Sequence edits in a minibinder against an McjB C-terminal domain-containing protein

The target is the microcin J25-processing protein McjB C-terminal domain-containing protein from Bacillales.

Target sequence: MKLLKRIKSFLFINNTTKLLFLEAYLFLAWARFIKSKKFSKVASFLGTQMGETTLSLDKANYKVLRDISQSVHIMSKYTFWESMCLVRAIAAMKMLERRNIESTIYLGTAKDEAGKLIAHAWTRSGPFYITGAEEMDRFVIVSKFAKRIERK

Starting binder sequence: MKPPRKPTESSEELEQEFRNYVLERMKRLGIDESIIDDILAEIMLLFLKVGDPDKLDALIARFLKRKAEELRRAAAQ

Here is the predicted structure of the unmutated complex.
Amino acid sequence: MKLLKRIKSFLFINNTTKLLFLEAYLFLAWARFIKSKKFSKVASFLGTQMGETTLSLDKANYKVLRDISQSVHIMSKYTFWESMCLVRAIAAMKMLERRNIESTIYLGTAKDEAGKLIAHAWTRSGPFYITGAEEMDRFVIVSKFAKRIERK
Amino acid sequence: MKPPRKPTESSEELEQEFRNYVLERMKRLGIDESIIDDILAEIMLLFLKVGDPDKLDALIARFLKRKAEELRRAAAQ
Repeated sequence: MKLLKRIKSFLFINNTTKLLFLEAYLFLAWARFIKSKKFSKVASFLGTQMGETTLSLDKANYKVLRDISQSVHIMSKYTFWESMCLVRAIAAMKMLERRNIESTIYLGTAKDEAGKLIAHAWTRSGPFYITGAEEMDRFVIVSKFAKRIERK
Repeated sequence: MKPPRKPTESSEELEQEFRNYVLERMKRLGIDESIIDDILAEIMLLFLKVGDPDKLDALIARFLKRKAEELRRAAAQ
């Protein structure tokens, strides 16, 4: 029953939204694969280490930022693997990069109730947090990567 | 999506505590302080891959030992 409802919902959305969901799914899968690689490879995909991108909003990007944030969040529920916060952050960053939109991935730490360190990853573009926003307030930034777009 | 946040006093204390913890272990192993940001990024990516907080101290110690040896080997080439 729930699977049939999900199929029907997918069939009724417009083609542009369908392509965005497909893109999100593929980048979630790709990010899961890349996450398992050596640090030097993972870091090269994340961007400029300890860099940060603008906080200014380009109003033209608002709709695409919202659509990417929603598509990654929604599609992470439908993958048969668990899409961890780093995987979602990387997927969102790649979708933004393809559209020439810069972003910053943050890696942070916090203490849990037992006093043990835990980690979280999240992505920001302009003034908005695209992934990982719900939990980020608990975490202090330890490292960050800026994915900047070269102008030609 | 959510607007940016600003750091608090308690978050600054944790950030400095974690940074100093790693820095002191780097110094004991003879790793140059200038690469601290690279080291922190590697530790955080490793932490996010493993996800087990009970093993973090051992992970950091093992990682830093391997890094020190890697740097010595590279300097010898």

All structures and binding effects described here are predicted by computation, and none has been measured.

Trial 1. P4I/S11L/L40W gives a far poorer predicted binder than the starting design, which remains the parent sequence. In the parent, loop residue Pro4 rests against target Leu55, Pro127 and Tyr129, Ser11 in helix 1 meets target Val140, and Leu40 in helix 2 meets target Val142. The variant cannot be placed reliably on the target. Tryptophan may be too bulky at position 40, but no single edit can be blamed.

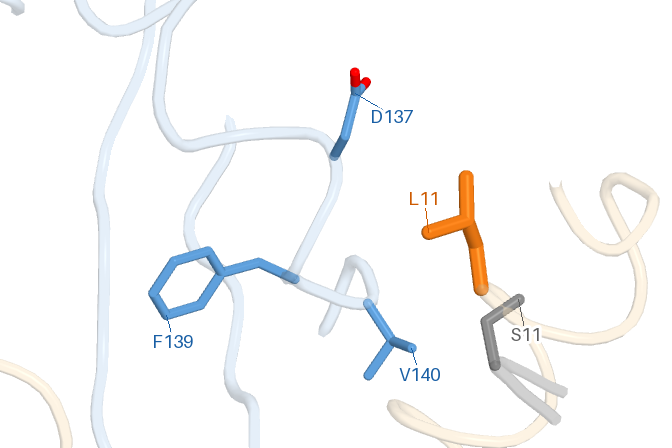
S11L near target Asp137, Phe139 and Val140, with the variant overlaid on the parent pose, the old side chain gray, the new one orange and target residues blue. Throughout, dashed lines are the polar contacts of just the one model drawn; the text counts only contacts that most of the models share.

Trial 2. P4I/D37S/A41G leaves predicted binding about the same. Ile4 adds contact with target Arg124 and a backbone hydrogen bond to Pro127. In helix 2, Ser37 keeps the backbone bond to target Gln49 but loses Met50, while Gly41 gives up alanine's packing against target Phe39 and Phe145. Gains and losses may cancel, and the edits are not kept.

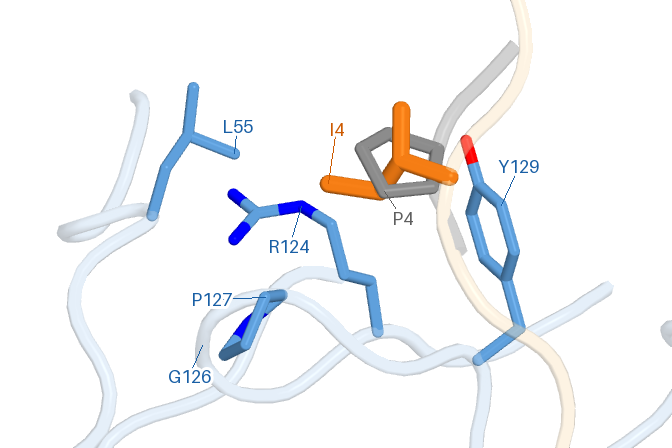
P4I beside target Leu55, Arg124, Pro127 and Tyr129.

Trial 3. R5K makes no appreciable difference to predicted binding. Arginine in the binder's N-terminal loop touches target Met136 and hydrogen-bonds to the Phe139 backbone. Lysine keeps that bond and forms others with target Asp137 and Tyr129, so one long, positive side chain seems to substitute for the other.

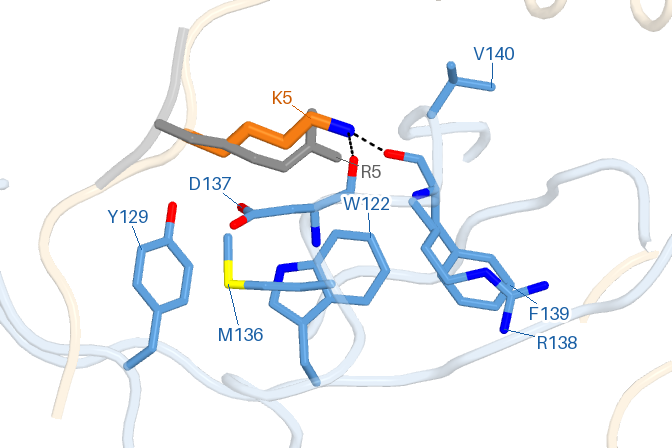
R5K among target Tyr129, Met136, Asp137 and Phe139.

Trial 4. L48Y is predicted to diminish binding sharply. Leu48 in helix 2 sits among target Leu107, Ala119, His120 and Ala121. Tyrosine retains these neighbors, reaches target Cys85 and Leu86, and hydrogen-bonds to the His120 and Ala121 backbone. The added contacts do not explain the loss, although a larger, rigid ring with a polar tip may fit this mostly nonpolar site poorly. Leu48 stays.

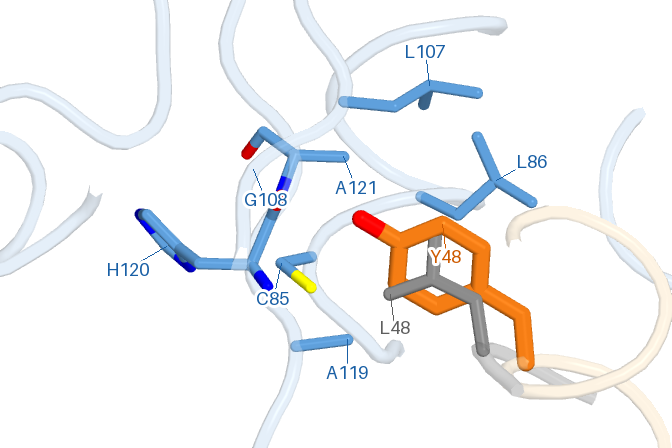
L48Y among target Cys85, Leu86, Leu107, His120 and Ala121.

Trial 5. With E42W/L45M/L56V, expected binding is essentially unchanged. In helix 2, Trp42 meets target Phe39 as glutamate does, and Met45 keeps most of leucine's hydrophobic neighbors, losing target Leu86. Val56 in helix 3 still touches target Leu117. The new side chains appear to do much the same work as the old.

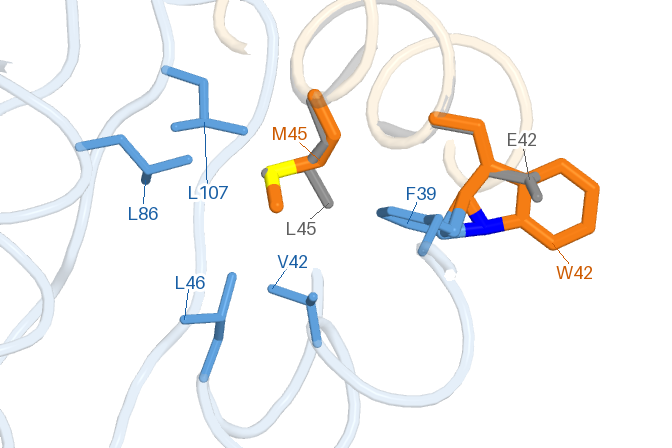
L45M and E42W near target Phe39, Val42, Leu46 and Leu107.

Trial 6. K2R is predicted to be neutral. Binder Lys2 pairs its backbone with target Tyr129 and forms a salt bridge with Asp137, whereas arginine holds no lasting contact. These loop interactions therefore seem to contribute little.

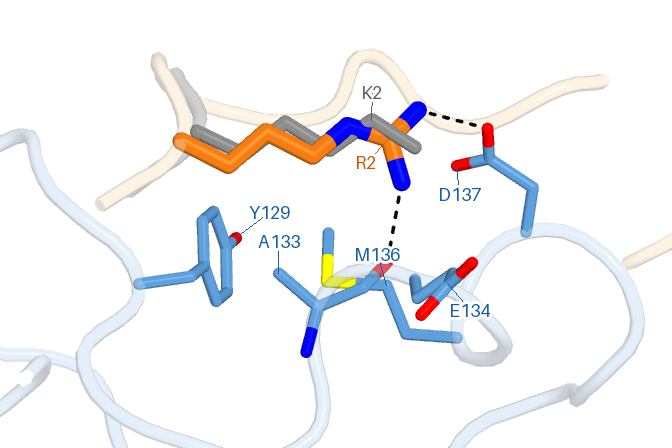
K2R near target Tyr129, Ala133 and Asp137.

Trial 7. L56N is predicted to boost binding greatly, and the variant becomes the parent sequence. Leu56 in helix 3 simply leans against target Leu117, but asparagine hydrogen-bonds to that residue's backbone. Elsewhere, binder Met44 gains target Thr109, while Phe47 and Leu48 lose target Ile118 and Leu107, respectively. The amide probably satisfies an exposed backbone group on the target strand, which neither leucine nor the valine of trial 5 can do with its side chain.

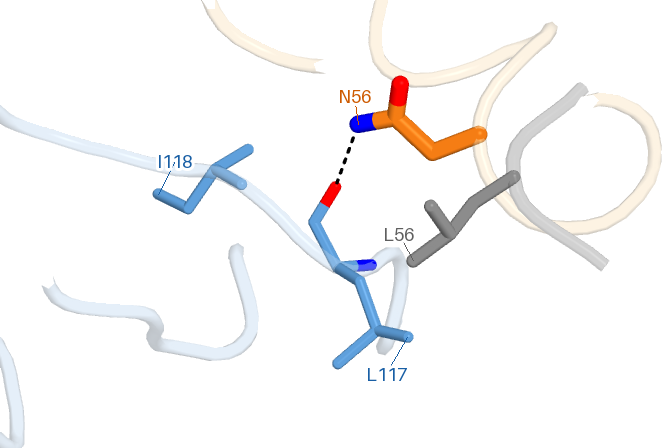
L56N beside target Leu117 and Ile118.

Trial 8. E15A is expected to bind about as well as the new parent sequence. Both glutamate and alanine at this helix 1 position touch target Val140, suggesting that the contact does not need the carboxylate.

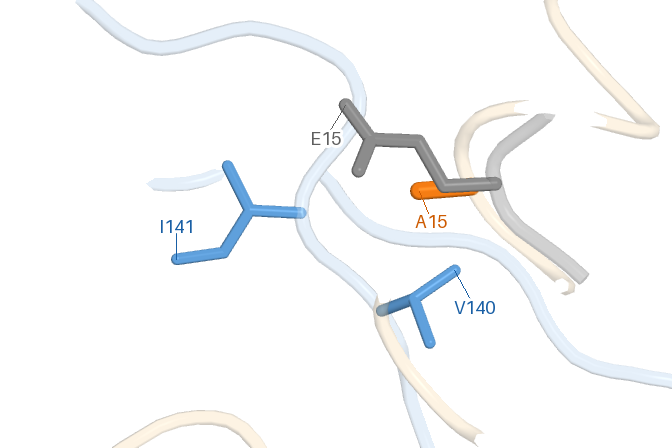
E15A beside target Val140 and Ile141.

Trial 9. L45M, now alone, has little predicted effect. Methionine stays against target Phe39, Val42 and Leu107 and trades Leu86 for Leu46 and Phe145. As in trial 5, this hydrophobic patch seems to accept either medium-sized nonpolar side chain.

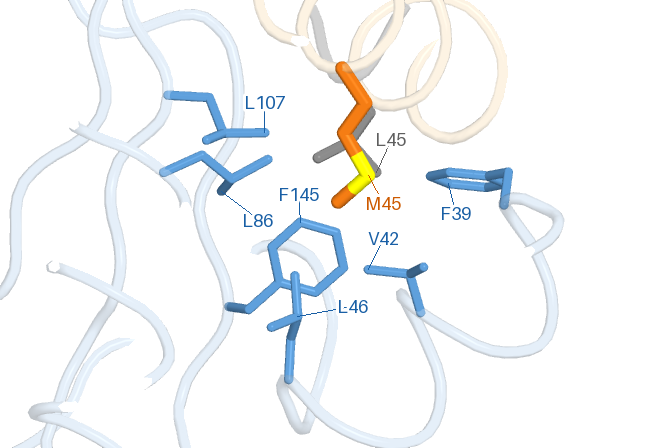
L45M among target Phe39, Val42, Leu46, Leu86, Leu107 and Phe145.

Trial 10. K2F/S11A/K49E yields neither a better nor a poorer predicted binder. Phe2 loses lysine's contacts, and Ala11 only grazes target Val140. In helix 2, Glu49 replaces a hydrogen bond to the target Ser36 backbone with a salt bridge to Lys35. That positive neighbor may be why the charge reversal is tolerated.

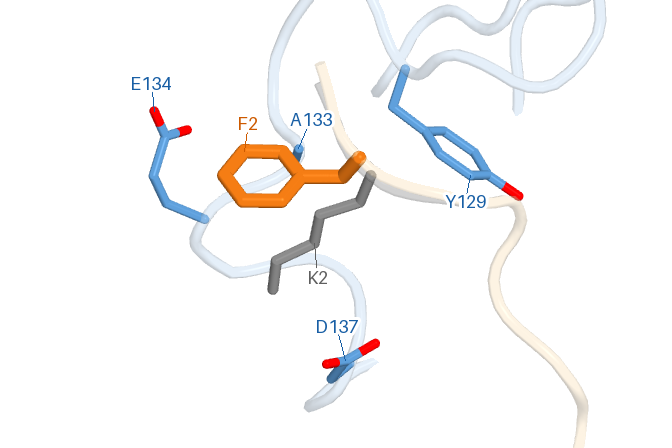
K2F near target Tyr129, Ala133 and Asp137.

Trial 11. P4A leaves predicted binding where it is. Alanine keeps the contact with target Tyr129 and adds a backbone hydrogen bond to Pro127. Unlike proline, alanine has a backbone NH to donate, but this bond alone appears insufficient to help.

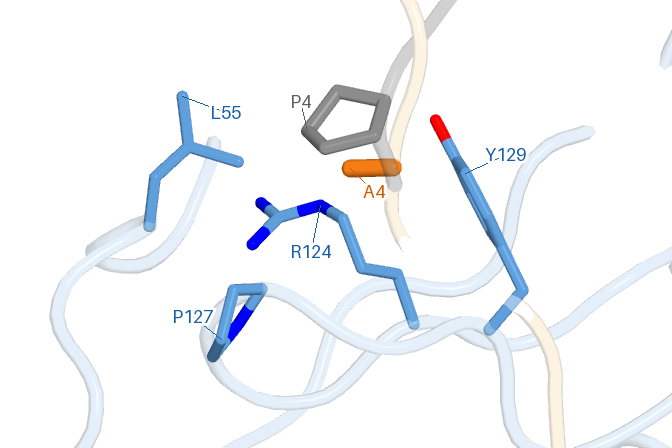
P4A beside target Pro127 and Tyr129.

Trial 12. R5P is expected to be neither a stronger nor a weaker binder. Arginine hydrogen-bonds to the backbone of target Met136 and Phe139, while proline only brushes Asp137. Like Lys2, binder Arg5 seems dispensable, perhaps because water competes well for these polar contacts.

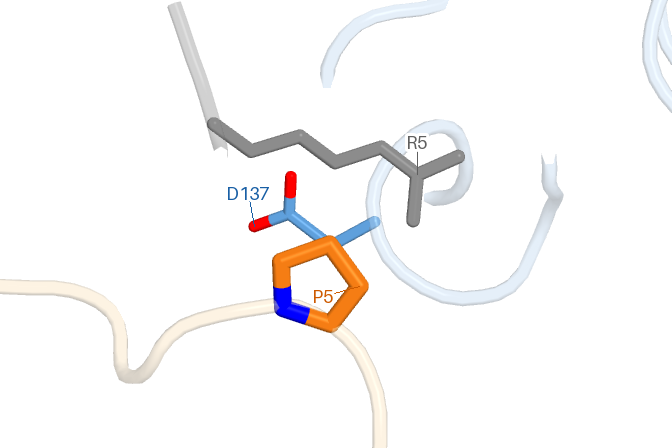
R5P near target Asp137, with the parent binder overlaid on the variant's pose.

Trial 13. P3Q/R5P/E15A produces no clear change in predicted binding. Loop residue Gln3 reaches target Phe128, Pro5 now lies against target Tyr129 and Met136, and Ala15 stays on target Val140. Binder Glu17 loses its salt bridge to target Lys111. These changes may be minor or may offset each other, and the parent sequence still carries only L56N.

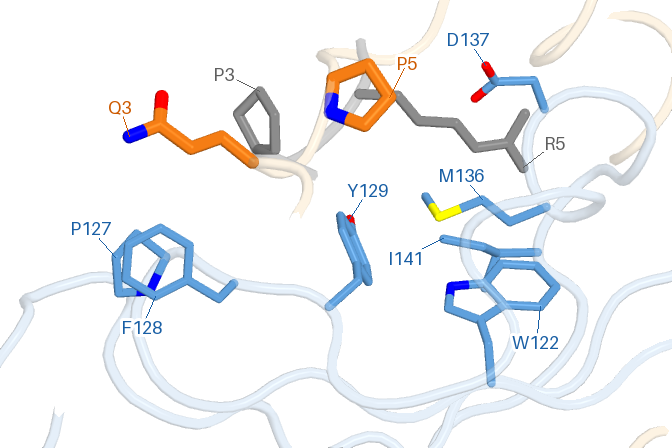
R5P and P3Q near target Phe128, Tyr129 and Met136.

Trial 14. D57Y is a better predicted binder and is carried forward. Aspartate in helix 3 hardly reaches target Leu117, whereas tyrosine settles against it. An aromatic ring plausibly covers this nonpolar side chain better than a short, charged group, complementing the backbone bond from binder Asn56. Helix 2 also gains contacts, Met44 with target Ala119 and Leu48 with target Leu107 and Ala121.

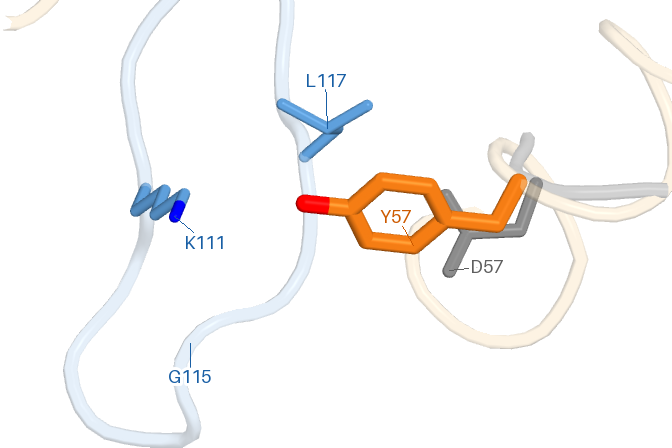
D57Y near target Lys111, Gly115 and Leu117.

Trial 15. P4F/L14R/E15A is expected to be a stronger binder and becomes the parent sequence. Where proline touches only target Tyr129, Phe4 also covers Leu55, Arg124 and Pro127 and pairs with the Pro127 backbone. Nearby, binder Lys2 regains target Tyr129 and Asp137. In helix 1, Arg14 and Ala15 both touch target Val140, but Arg14 and Glu17 no longer engage target Lys111. Binder Leu48 also loses target Leu107 and Ala121. The broad phenylalanine ring is a plausible source of the gain, since P4A and E15A are each neutral on an earlier parent. However, Ile4 makes similar contacts in trial 2 without a net benefit, and neither P4F nor L14R is tested alone, so the credit belongs to the combination.

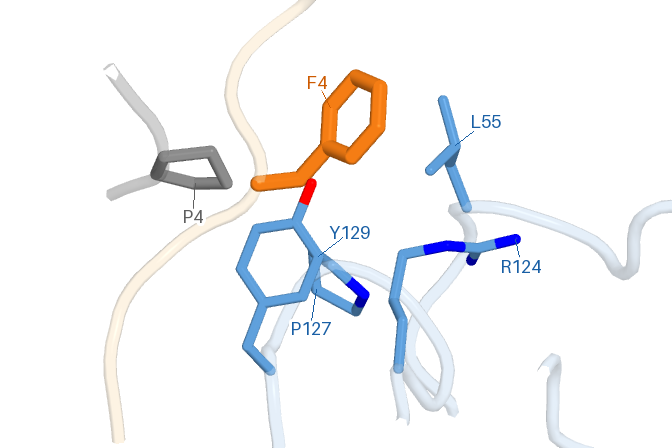
P4F beside target Leu55, Arg124, Pro127 and Tyr129, with the parent binder overlaid on the variant's pose.

Trial 16. M1I/D38H/I60F is predicted to diminish binding and is set aside. At the binder's N-terminus, the shorter, branched Ile1 keeps target Leu65, Arg66 and Phe128 but loses Tyr62 and Ser69. His38 in helix 2 exchanges a hydrogen bond to target Gln49 for contact with Phe39. In helix 3, Ile60 skims target Leu117, while Phe60 finds no stable partner. Binder Leu40 also loses target Val142. Any of these changes could contribute.

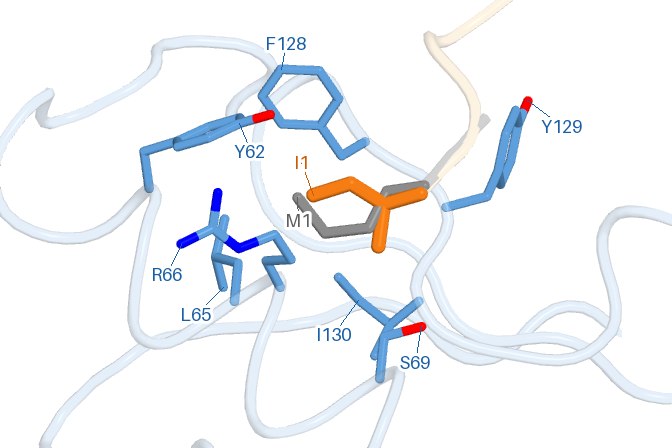
M1I among target Tyr62, Leu65, Arg66, Ser69 and Phe128.

Trial 17. D54I has about the same predicted binding as the parent sequence and is not kept. Asp54, in the loop before helix 3, forms a salt bridge with target Lys116, which isoleucine scarcely contacts. The charge pair apparently adds little.

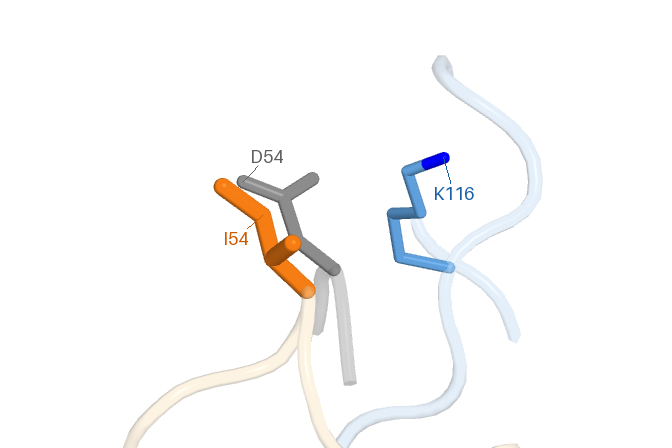
D54I beside target Lys116.

The best design overall is that of trial 15, carrying P4F/L14R/E15A/L56N/D57Y. It is a far better predicted binder than the start, and its interface is modelled with confidence.

Final binder sequence: MKPFRKPTESSEERAQEFRNYVLERMKRLGIDESIIDDILAEIMLLFLKVGDPDKNYALIARFLKRKAEELRRAAAQ

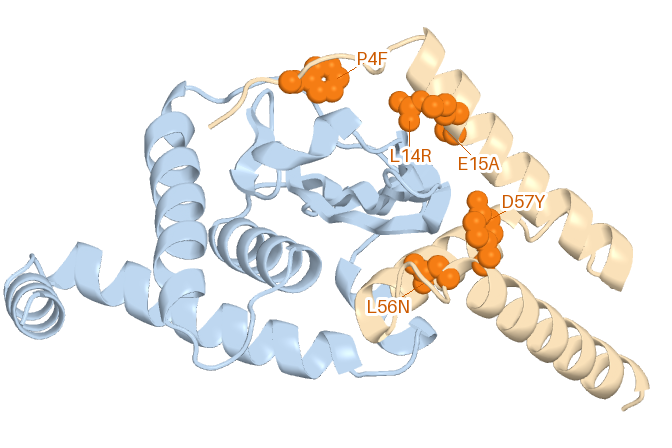
The final complex, with the target pale blue, the binder pale orange and side chains that differ from the start as orange spheres.

The predictions favor a binder that engages both the backbone and the side chain of target Leu117, through a small hydrogen-bonding residue at position 56 (asparagine) and an aromatic one at 57 (tyrosine). Single edits support both. Helix 2 supplies the modelled hydrophobic core, with Leu40, Ala41, Met44, Leu45, Phe47 and Leu48 covering the surface around target Phe39, Leu107, Ala119 and Val142. Position 45 accepts leucine or methionine, while position 48 strongly favors leucine over tyrosine. In the N-terminal loop, a long nonpolar Met1 and an aromatic Phe4 appear suitable, though that evidence comes from combined edits.

The predictions argue against L48Y and the combinations P4I/S11L/L40W and M1I/D38H/I60F, which suggests caution with added bulk in the core. They are largely indifferent to the tested replacements of charged binder residues at positions 2, 5, 15, 42, 49 and 54, even where a salt bridge or hydrogen bond is lost.